# Side-chain substitutions in a nanobody against a PIN domain nuclease

The target is the PIN domain nuclease of a toxin-antitoxin system from Acidobacteriota.

Target sequence: MTAYLLDTHYWIWLQLGDASQLKSDARDELLAIQRKRTLFLSAISILEIARLSSDGLLDLSMSVDQFVEVAIRSGGLQLLPLTTRILIESTRLPGTIHCDPADRLLVATTREHGLTLVTRDKALNKYAEQGHLNAYKL

Starting nanobody, numbered sequentially rather than by an antibody scheme: EVQLVESGGGLVQPGGSLRLSCAASGYTVSSRQNGWYRQAPGKGREFVAAIFVTGLTAYADSVKGRFTISRDNSKNTVYLQMNSLRAEDTAVYYCAAREGVFLRPKYWGQGTQVTVSS

A model of the two together, with the target as the first chain:
């Protein structure tokens, strides 16, 4: 059974509902994966939405604390921490990849747990073609 | 075009209950986060409750345990069940929906008055 890690944009699109970015068939697929308890969220995505909210670039209309609590409560997404191993591996990923630290942490988390990263990011999908990352361009 | 129409407000005694309805058109309520907000006299609009695409719900601390948000996809309607009402719950209640996910909700209903007599 394939397990998936959402990138930060897919988390936001799924939880808040963005029909222009996440069409109904893709949304329903992710909801089905969530019901199977095989849909994961990285702790780095929490930092990203907290920073976006703090900078006024994301208006959740509720506290970041409430938004996160809903996402990771029982029946929601399964939260993966940034372990020492993930932090270190993010600086020495195999192959050629040029992306920001948050994306590197997503890749390292995906690799450490044997997951498939749900992302449209061009650099990350190109990296997946090298065989060092499983990616799903949904 | 997205439209939201609230109903179910009214005058109720403390400890009483009301059920608000928000009939939506122009989108499917399960496809977006839907929320209830309220505005008391002299105050800004504040978050009350949300139901997310996942079906999970969030509540403001002031209403947690007393209010329940739900939706009925067959009627394309979002509900707010308000129990154990208090004077401080007196406000105009609005339902809202987003168009994009990075900015505050774009679509708002007209509002429905809830008055808890004291």
């Amino acid at each position: 059974m394939t397990a998936y890690l959402l990138d930060t944009h897919y988390w936001i699109w799924l939880q808040l509902g963005d029909a222009s970015q996440l069409k109904s068939d893709a949304r329903d697929e992710l909801l089905a994966i969530q019901r199977k308890r095989t849909l994961f969220l990285s702790a780095i995505s929490i930092l990203e939405i907290a920073r976006l909210s703090s900078d006024g670039l994301l208006d959740l209309s509720m506290s970041v604390d409430q938004f996160v609590e809903v996402a990771i409560r029982s029946g929601g997404l399964q939260l993966l921490p940034l372990t020492t191993r993930i932090l270190i591996e993010s600086t020495r990923l195999p192959g050629t990849i040029h992306c920001d630290p948050a994306d590197r942490l997503l890749v390292a988390t995906t690799r450490e747990h044997g997951l498939t990263l749900v992302t449209r990011d061009k650099a990350l999908n190109k990296y997946a073609e090298q065989g060092h990352l499983n990616a799903y361009k949904l | 075009e997205v439209q939201l129409v609230e109903s179910g407000g009214g005058l109720v005694q403390p400890g009483g209950s009301l059920r608000l309805s928000c009939a939506a058109s122009g989108y499917t309520v399960s496809s977006r986060q839907n929320g209830w907000y309220r505005q008391a006299p002299g105050k800004g609009r504040e978050f009350v409750a949300a139901i997310f695409v996942t079906g999970l719900t969030a509540y403001a601390d002031s209403v947690k345990g007393r209010f329940t948000i739900s939706r009925d996809n067959s009627k394309n309607t979002v509900y707010l069940q308000m129990n154990s009402l208090r004077a401080e719950d007196t406000a105009v209640y609005y339902c809202a929906a987003r168009e994009g996910v990075f900015l505050r909700p774009k679509y708002w209903g007209q509002g429905t008055q809830v008055t808890v007599s004291s």

Every structure and every effect on binding described here is predicted by computation, not measured.

## Step 1: V53P

The substitution V53P, in CDR2, is expected to reduce affinity sharply. In the starting design, the binder's Val53 forms a main-chain hydrogen bond with the target's Gln15 and rests its side chain against Arg27 and Leu31. With proline, the binder can no longer be placed reliably on the target. Proline has no amide hydrogen and restricts backbone geometry, so it probably disrupts the pairing with Gln15. Valine stays.

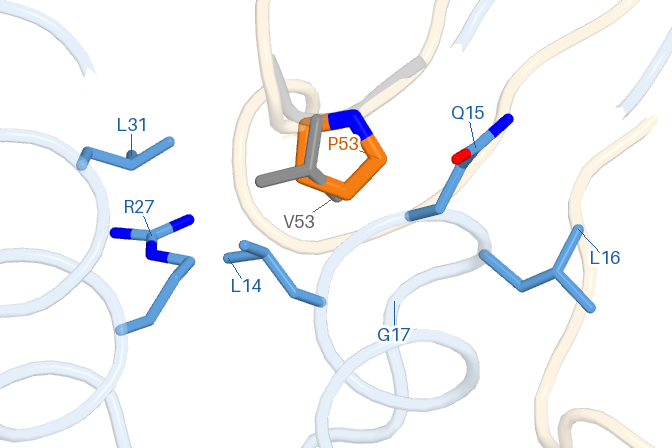
V53P near the target's Gln15, Arg27 and Leu31, with the old side chain in gray, the new one in orange and target residues in blue. These views use one predicted model apiece and draw its polar contacts as dashes; the text goes by what most predictions agree on, which may be fewer bonds.

## Step 2: F102P and P105Y

Combining F102P and P105Y in CDR3 gives a poorer predicted binder than the starting design. The binder's Phe102 lies against the target's His9, Ile12 and Leu58, and its backbone hydrogen-bonds to that of Asp59. The binder's Pro105 only grazes the target's Ser61. The variant has no dependable modelled arrangement. Removing the aromatic ring and moving a proline within the loop could each be responsible, and neither substitution is kept.

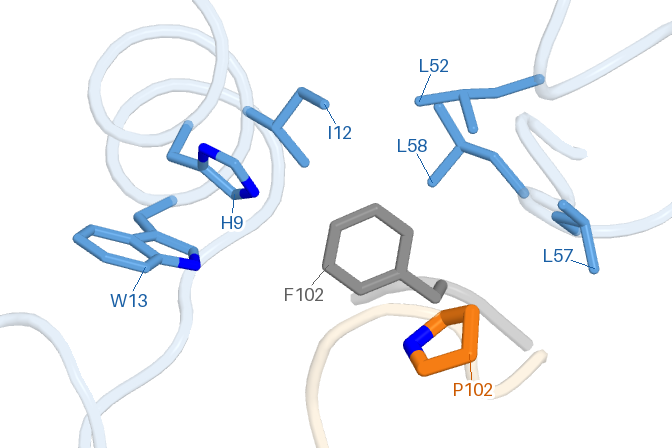
F102P with the target's His9, Ile12, Trp13 and Leu58.

## Step 3: G100S and P105F

Together, the CDR3 substitutions G100S and P105F are expected to hurt binding badly. Both original residues sit at the fringe of the interface, Gly100 brushing the target's Asp18 and Pro105 its Ser61, yet the variant's position on the target becomes uncertain. Glycine and proline strongly influence backbone shape, so the cause may lie in the conformation of the loop. The starting design remains the best design so far.

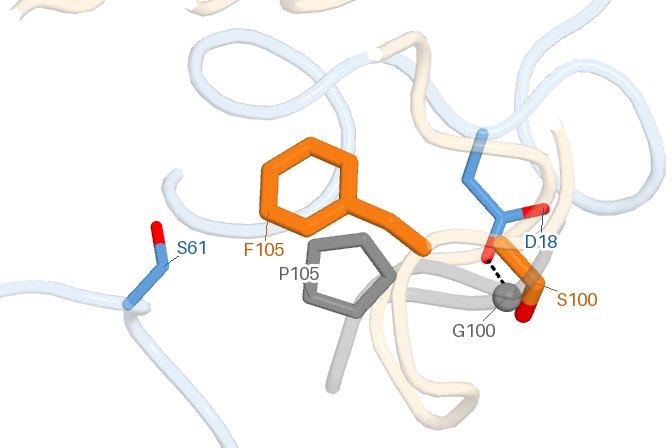
G100S and P105F with the target's Asp18 and Ser61.

## Step 4: G100S

On its own, G100S is expected to enhance affinity, and the variant becomes the best design so far. The contacts do not explain the gain: Ser100 makes no persistent contact with the target, and the binder's Arg98 loses its packing against the target's Leu16. Serine may usefully limit the loop's flexibility. The result also points to P105F as the damaging substitution in step 3, at least alongside Ser100.

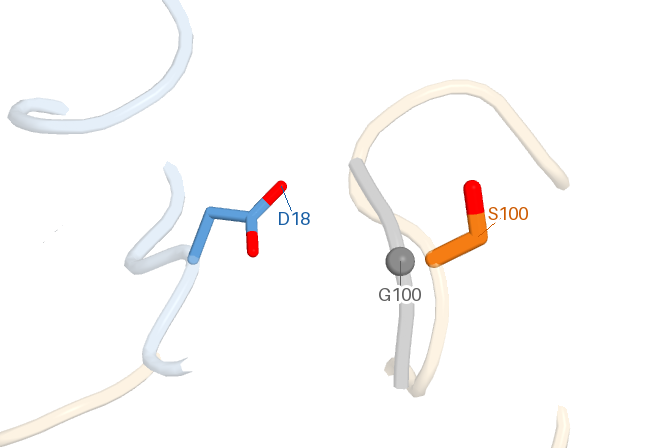
G100S beside the target's Asp18.

## Step 5: Q33R and V53I

A much poorer predicted binder results from pairing Q33R in CDR1 with V53I in CDR2. The binder's Gln33 leans on the target's Leu16 and shares a main-chain hydrogen bond with it, while Val53 bonds similarly to the neighbouring Gln15 and touches Arg27. No trustworthy arrangement emerges for the variant. Both new side chains are larger and one adds a charge, which may upset the close approach that backbone pairing requires. Their effects cannot be separated, and both are dropped.

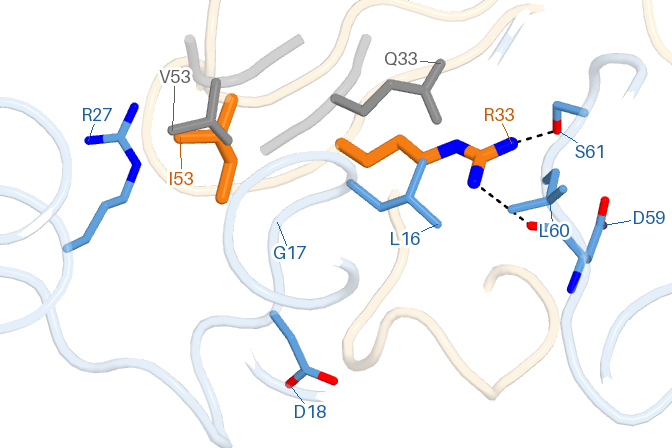
V53I and Q33R among the target's Leu16, Arg27, Asp59 and Ser61.

## Step 6: R32Q

R32Q, in CDR1, is expected to reduce affinity. The binder's Arg32 has only a glancing contact with the target's Leu16 and Gly17. Glutamine settles more firmly against Gly17, while elsewhere the binder's Leu56 loses contact with the target's Arg73. These small shifts offer no clear explanation, but they show that a closer local contact need not improve the whole design. Arginine is retained.

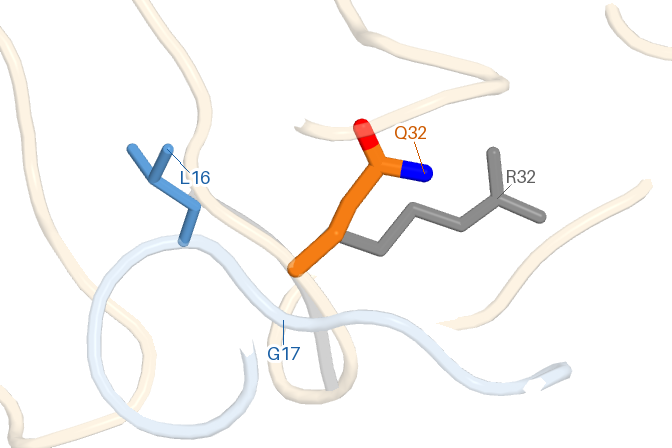
R32Q beside the target's Leu16 and Gly17.

## Step 7: L56I

The CDR2 substitution L56I is expected to hurt binding severely. The binder's Leu56 sits against the target's Val70 and Arg73, whereas the isoleucine variant cannot be positioned with confidence. The two side chains are alike in size and hydrophobicity, but isoleucine branches next to the backbone. That shape may fit the surface poorly or strain CDR2 beside Thr57, which hydrogen-bonds through its backbone to the target's Arg73. Leucine stays.

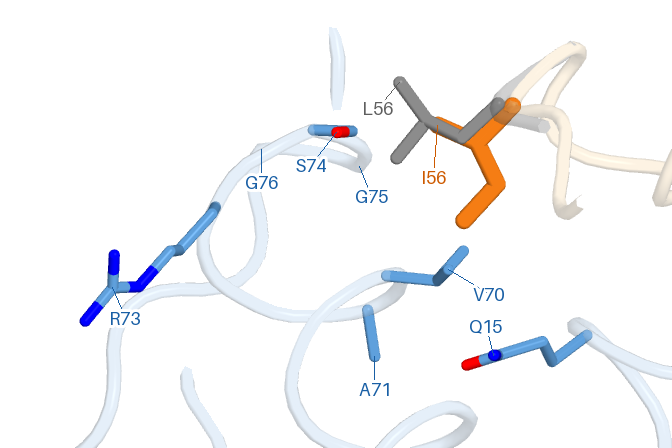
L56I with the target's Val70, Ala71 and Arg73.

## Step 8: F102D

With F102D in CDR3, the design is a far poorer predicted binder. Phe102 covers the target's Ile12 and Leu58 and pairs with the backbone of Asp59. Aspartate loses that packing and the hydrogen bond, and merely skims Leu57 and Leu58. A short, charged side chain is probably costly to place against this nonpolar patch.

New contacts appear elsewhere, from the binder's Ala58, Arg98 and Val101 to the target's Met62, Leu16 and Trp13 respectively, but they do not make up the loss. The substitution is discarded.

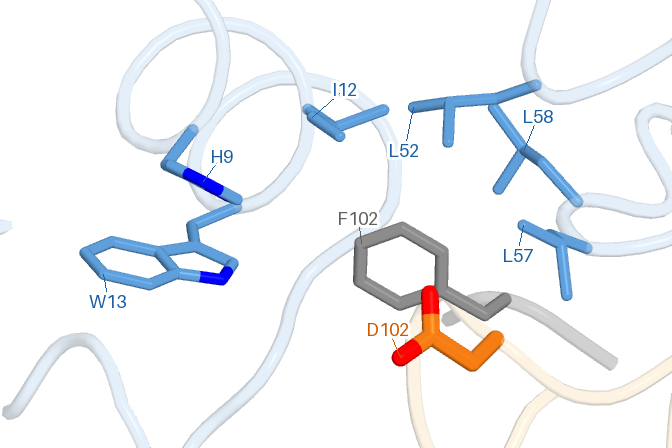
F102D with the target's Ile12, Leu57 and Leu58.

## Step 9: S31T and V101A

S31T in CDR1 and V101A in CDR3 are together expected to enhance affinity greatly. Where the binder's Ser31 only skirted the target's Gly17 and Arg27, threonine, with its extra methyl group, lies against Arg27. The binder's Val101 touched the target's Ile12, Leu16 and Asp18. Alanine keeps Ile12 and Asp18, exchanges Leu16 for Trp13, and adds a hydrogen bond from its backbone to Asp18.

The smaller side chain may let CDR3 sit closer to the target, although neither substitution is tested alone and the credit cannot be divided. The binder's Arg98 also regains the target's Leu16. Leu56 loses the target's Arg73, as in step 6, so that contact appears dispensable. Both substitutions join G100S in the best design so far.

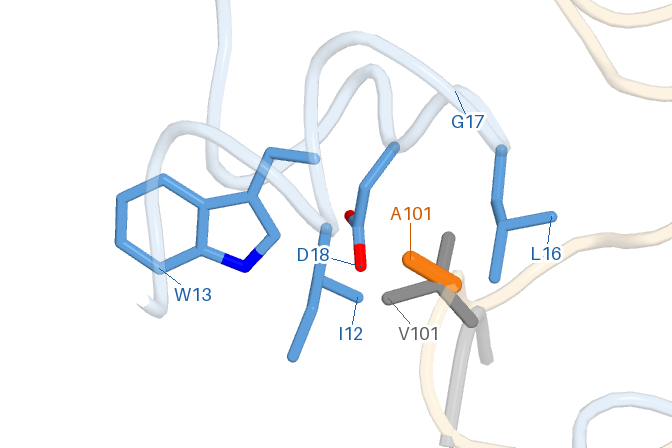
V101A with the target's Ile12, Trp13, Leu16 and Asp18.

## Step 10: E99D

Predicted affinity is essentially unchanged by E99D in CDR3. Glutamate and aspartate alike make only marginal contact with the target's Gly17 and Asp18. Shortening a peripheral side chain while preserving its charge seems to matter little, and Glu99 is kept.

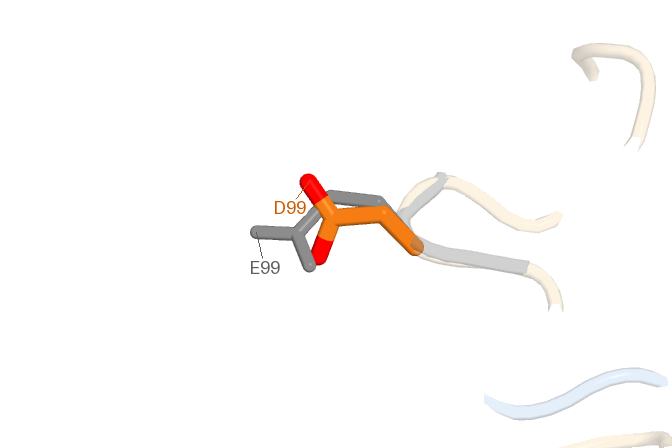
E99D, with no target residue close enough to be drawn.

## Step 11: F52Y

F52Y, in CDR2, makes a poorer predicted binder. The binder's Phe52 nestles among the target's Gln15, Leu16, Met62, Phe67 and Val70, and tyrosine touches the same residues. The variant even gains contacts: the binder's Phe47 meets the target's Gln66, Arg98 lies against Leu60, and Lys64 forms a salt bridge with Glu69.

The likely cost is the hydroxyl group, which would give up water on entering a largely nonpolar site and has no evident hydrogen-bond partner there. Phenylalanine stays.

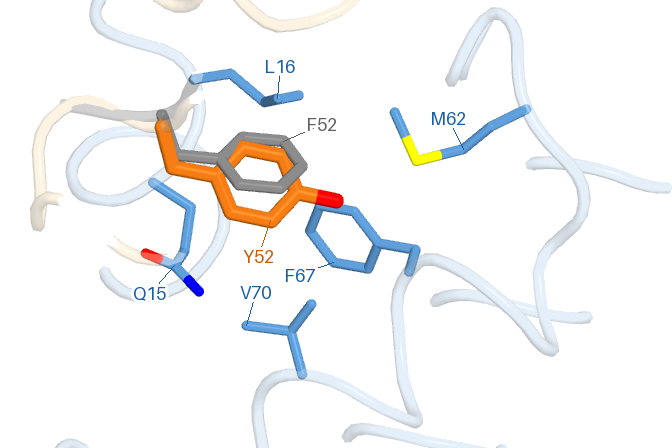
F52Y among the target's Gln15, Leu16, Met62, Phe67 and Val70.

## Step 12: T31V and V53N

The combination of T31V in CDR1 and V53N in CDR2 is expected to reduce affinity substantially. Val31 touches the target's Arg27 as threonine did. Asn53 keeps the main-chain bond to the target's Gln15 and the contact with Arg27, and adds a hydrogen bond to the backbone of Leu14, but it loses valine's packing against Gln15 and Leu31.

Trading nonpolar contact for a polar bond may be unfavorable here, though the loss of the Thr31 hydroxyl could also contribute. Neither substitution is carried forward.

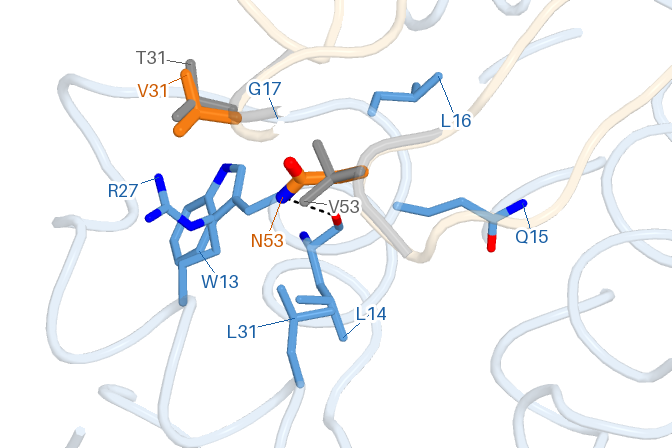
V53N and T31V near the target's Leu14, Gln15, Arg27 and Leu31.

## Step 13: F102M

The CDR3 substitution F102M is expected neither to help nor to hurt appreciably. Methionine gives up phenylalanine's contact with the target's His9 but preserves the packing against Ile12 and Leu58 and the main-chain bond to Asp59. Set beside the aspartate of step 8, this suggests that the site needs a sizeable hydrophobic group, which need not be aromatic. The best design so far keeps Phe102.

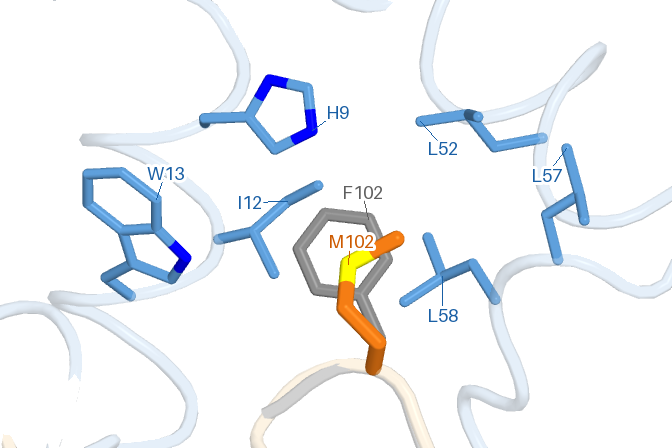
F102M with the target's His9, Ile12 and Leu58.

## Step 14: T31Q and A101M

Affinity is expected to fall steeply with T31Q in CDR1 and A101M in CDR3. The binder's Thr31 rests on the target's Arg27, and Ala101 fits against Ile12, Trp13 and Asp18 while its backbone bonds to Asp18. With longer side chains at both positions, the modelled complex becomes unreliable. Methionine may crowd the space that alanine occupies, in keeping with step 9, but glutamine cannot be ruled out as a cause. Both are dropped.

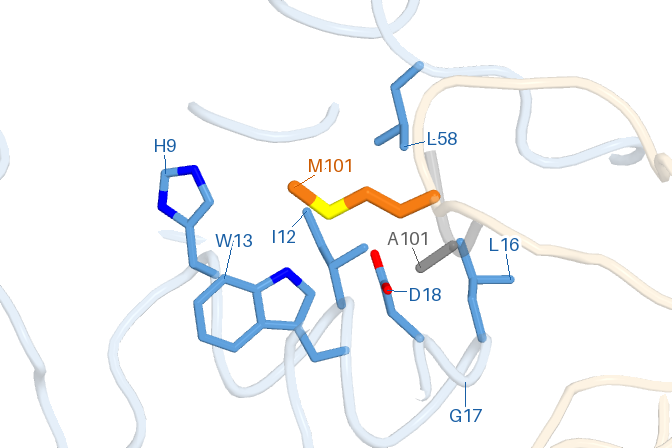
A101M with the target's Ile12, Trp13, Leu16 and Asp18.

## Step 15: R32I

R32I, in CDR1, yields about as good a predicted binder as the best design so far. Isoleucine, like arginine, stays at the edge of the target's Leu16 and Gly17. A positive charge therefore seems unnecessary here, and its removal is unlikely to explain the glutamine result of step 6, although the surrounding design has changed since then. Arg32 remains.

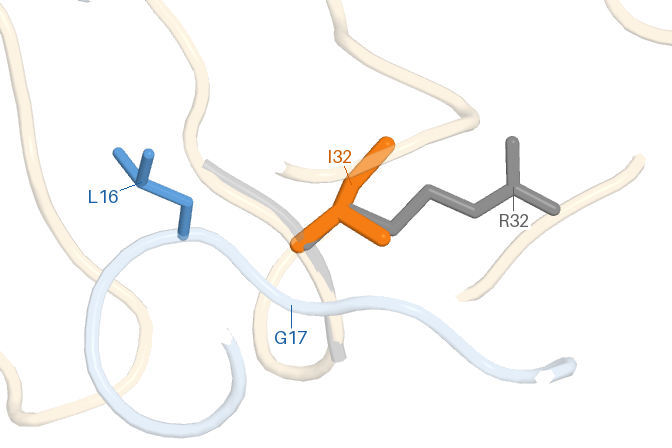
R32I beside the target's Leu16 and Gly17.

## Step 16: R98S and F102V

Introducing R98S and F102V in CDR3 is expected to hurt binding greatly. The binder's Arg98 lies along the target's Leu16 and hydrogen-bonds to Ser61 and to the backbone of Asp59 and Leu60. Phe102 holds the same target loop at Leu58 and Asp59 and also reaches His9 and Ile12.

The variant finds no well-defined position on the target. Serine lacks arginine's reach and valine offers less nonpolar surface than phenylalanine or methionine, so either could loosen the hold on this loop. Neither is kept.

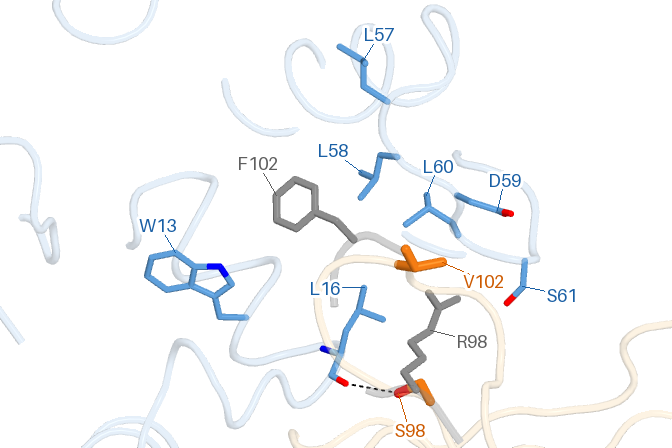
F102V and R98S with the target's Leu16, Leu58, Asp59, Leu60 and Ser61.

## Step 17: V53L

V53L, in CDR2, is expected to reduce affinity. Leucine retains the main-chain bond to the target's Gln15 and the contact with Arg27, but its packing moves from Gln15 and Leu31 to Leu16 and Gly17. A new main-chain bond between the binder's Glu99 and the target's Ala19 does not compensate. The asparagine variant of step 12 also lost Gln15 and Leu31 packing, which suggests that valine's compact shape matters as well as its hydrophobicity. Valine stays.

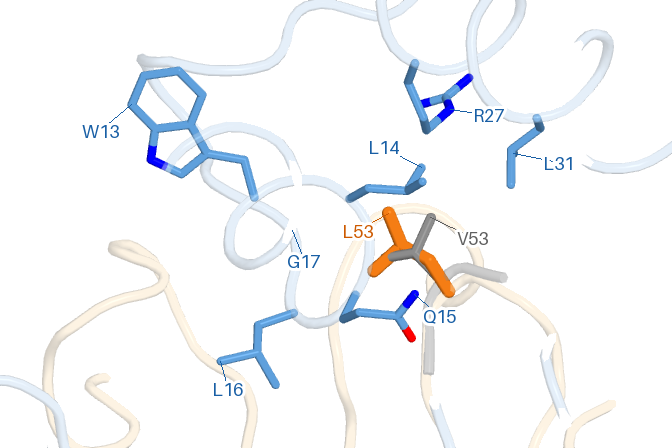
V53L with the target's Gln15, Leu16, Gly17, Arg27 and Leu31.

## The final design and what the target wants

The best design overall is that of step 9, carrying S31T, G100S and V101A. It is a far better predicted binder than the starting nanobody, and its interface is modelled with confidence.

Final sequence: EVQLVESGGGLVQPGGSLRLSCAASGYTVSTRQNGWYRQAPGKGREFVAAIFVTGLTAYADSVKGRFTISRDNSKNTVYLQMNSLRAEDTAVYYCAARESAFLRPKYWGQGTQVTVSS

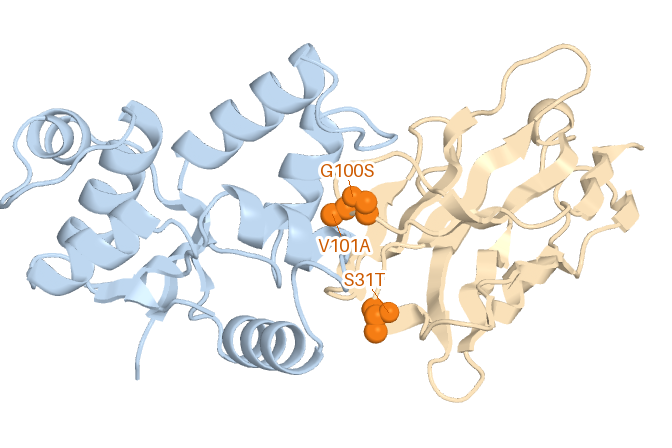
The whole final complex, with the target in pale blue, the binder in pale orange and the side chains that differ from the start as orange spheres.

In CDR2, the predictions favor closely fitted nonpolar side chains. Phenylalanine at binder position 52 suits the site formed by the target's Leu16, Met62, Phe67 and Val70. Valine at 53 reaches Arg27 and Leu31, and leucine at 56 covers Val70. Main-chain hydrogen bonds from the binder's Gln33 and Val53 to the target's Leu16 and Gln15 appear to anchor this region. The binder's framework residues Tyr37 and Phe47, never varied, add contacts with the target's Ser61 and Met62.

In CDR3, they favor a large hydrophobic residue at 102, phenylalanine or methionine, against the target's Ile12 and Leu58, and serine over glycine at 100. Alanine at 101, close to the target's Trp13 and Asp18, is favored as a pair with threonine at CDR1 position 31. Arg98, which bonds to the target's loop from Asp59 to Ser61, and Pro105 are best retained, though neither is replaced in isolation. Peripheral positions allow some latitude, with aspartate tolerated at 99 and isoleucine, though not glutamine, at 32.

The predictions argue against a hydroxyl on the ring at 52, proline or leucine at 53, isoleucine at 56 and a negative charge at 102. Added contacts accompany several of the poorer designs, so this target appears to reward side chains of matching shape and polarity that leave the backbone pairing intact.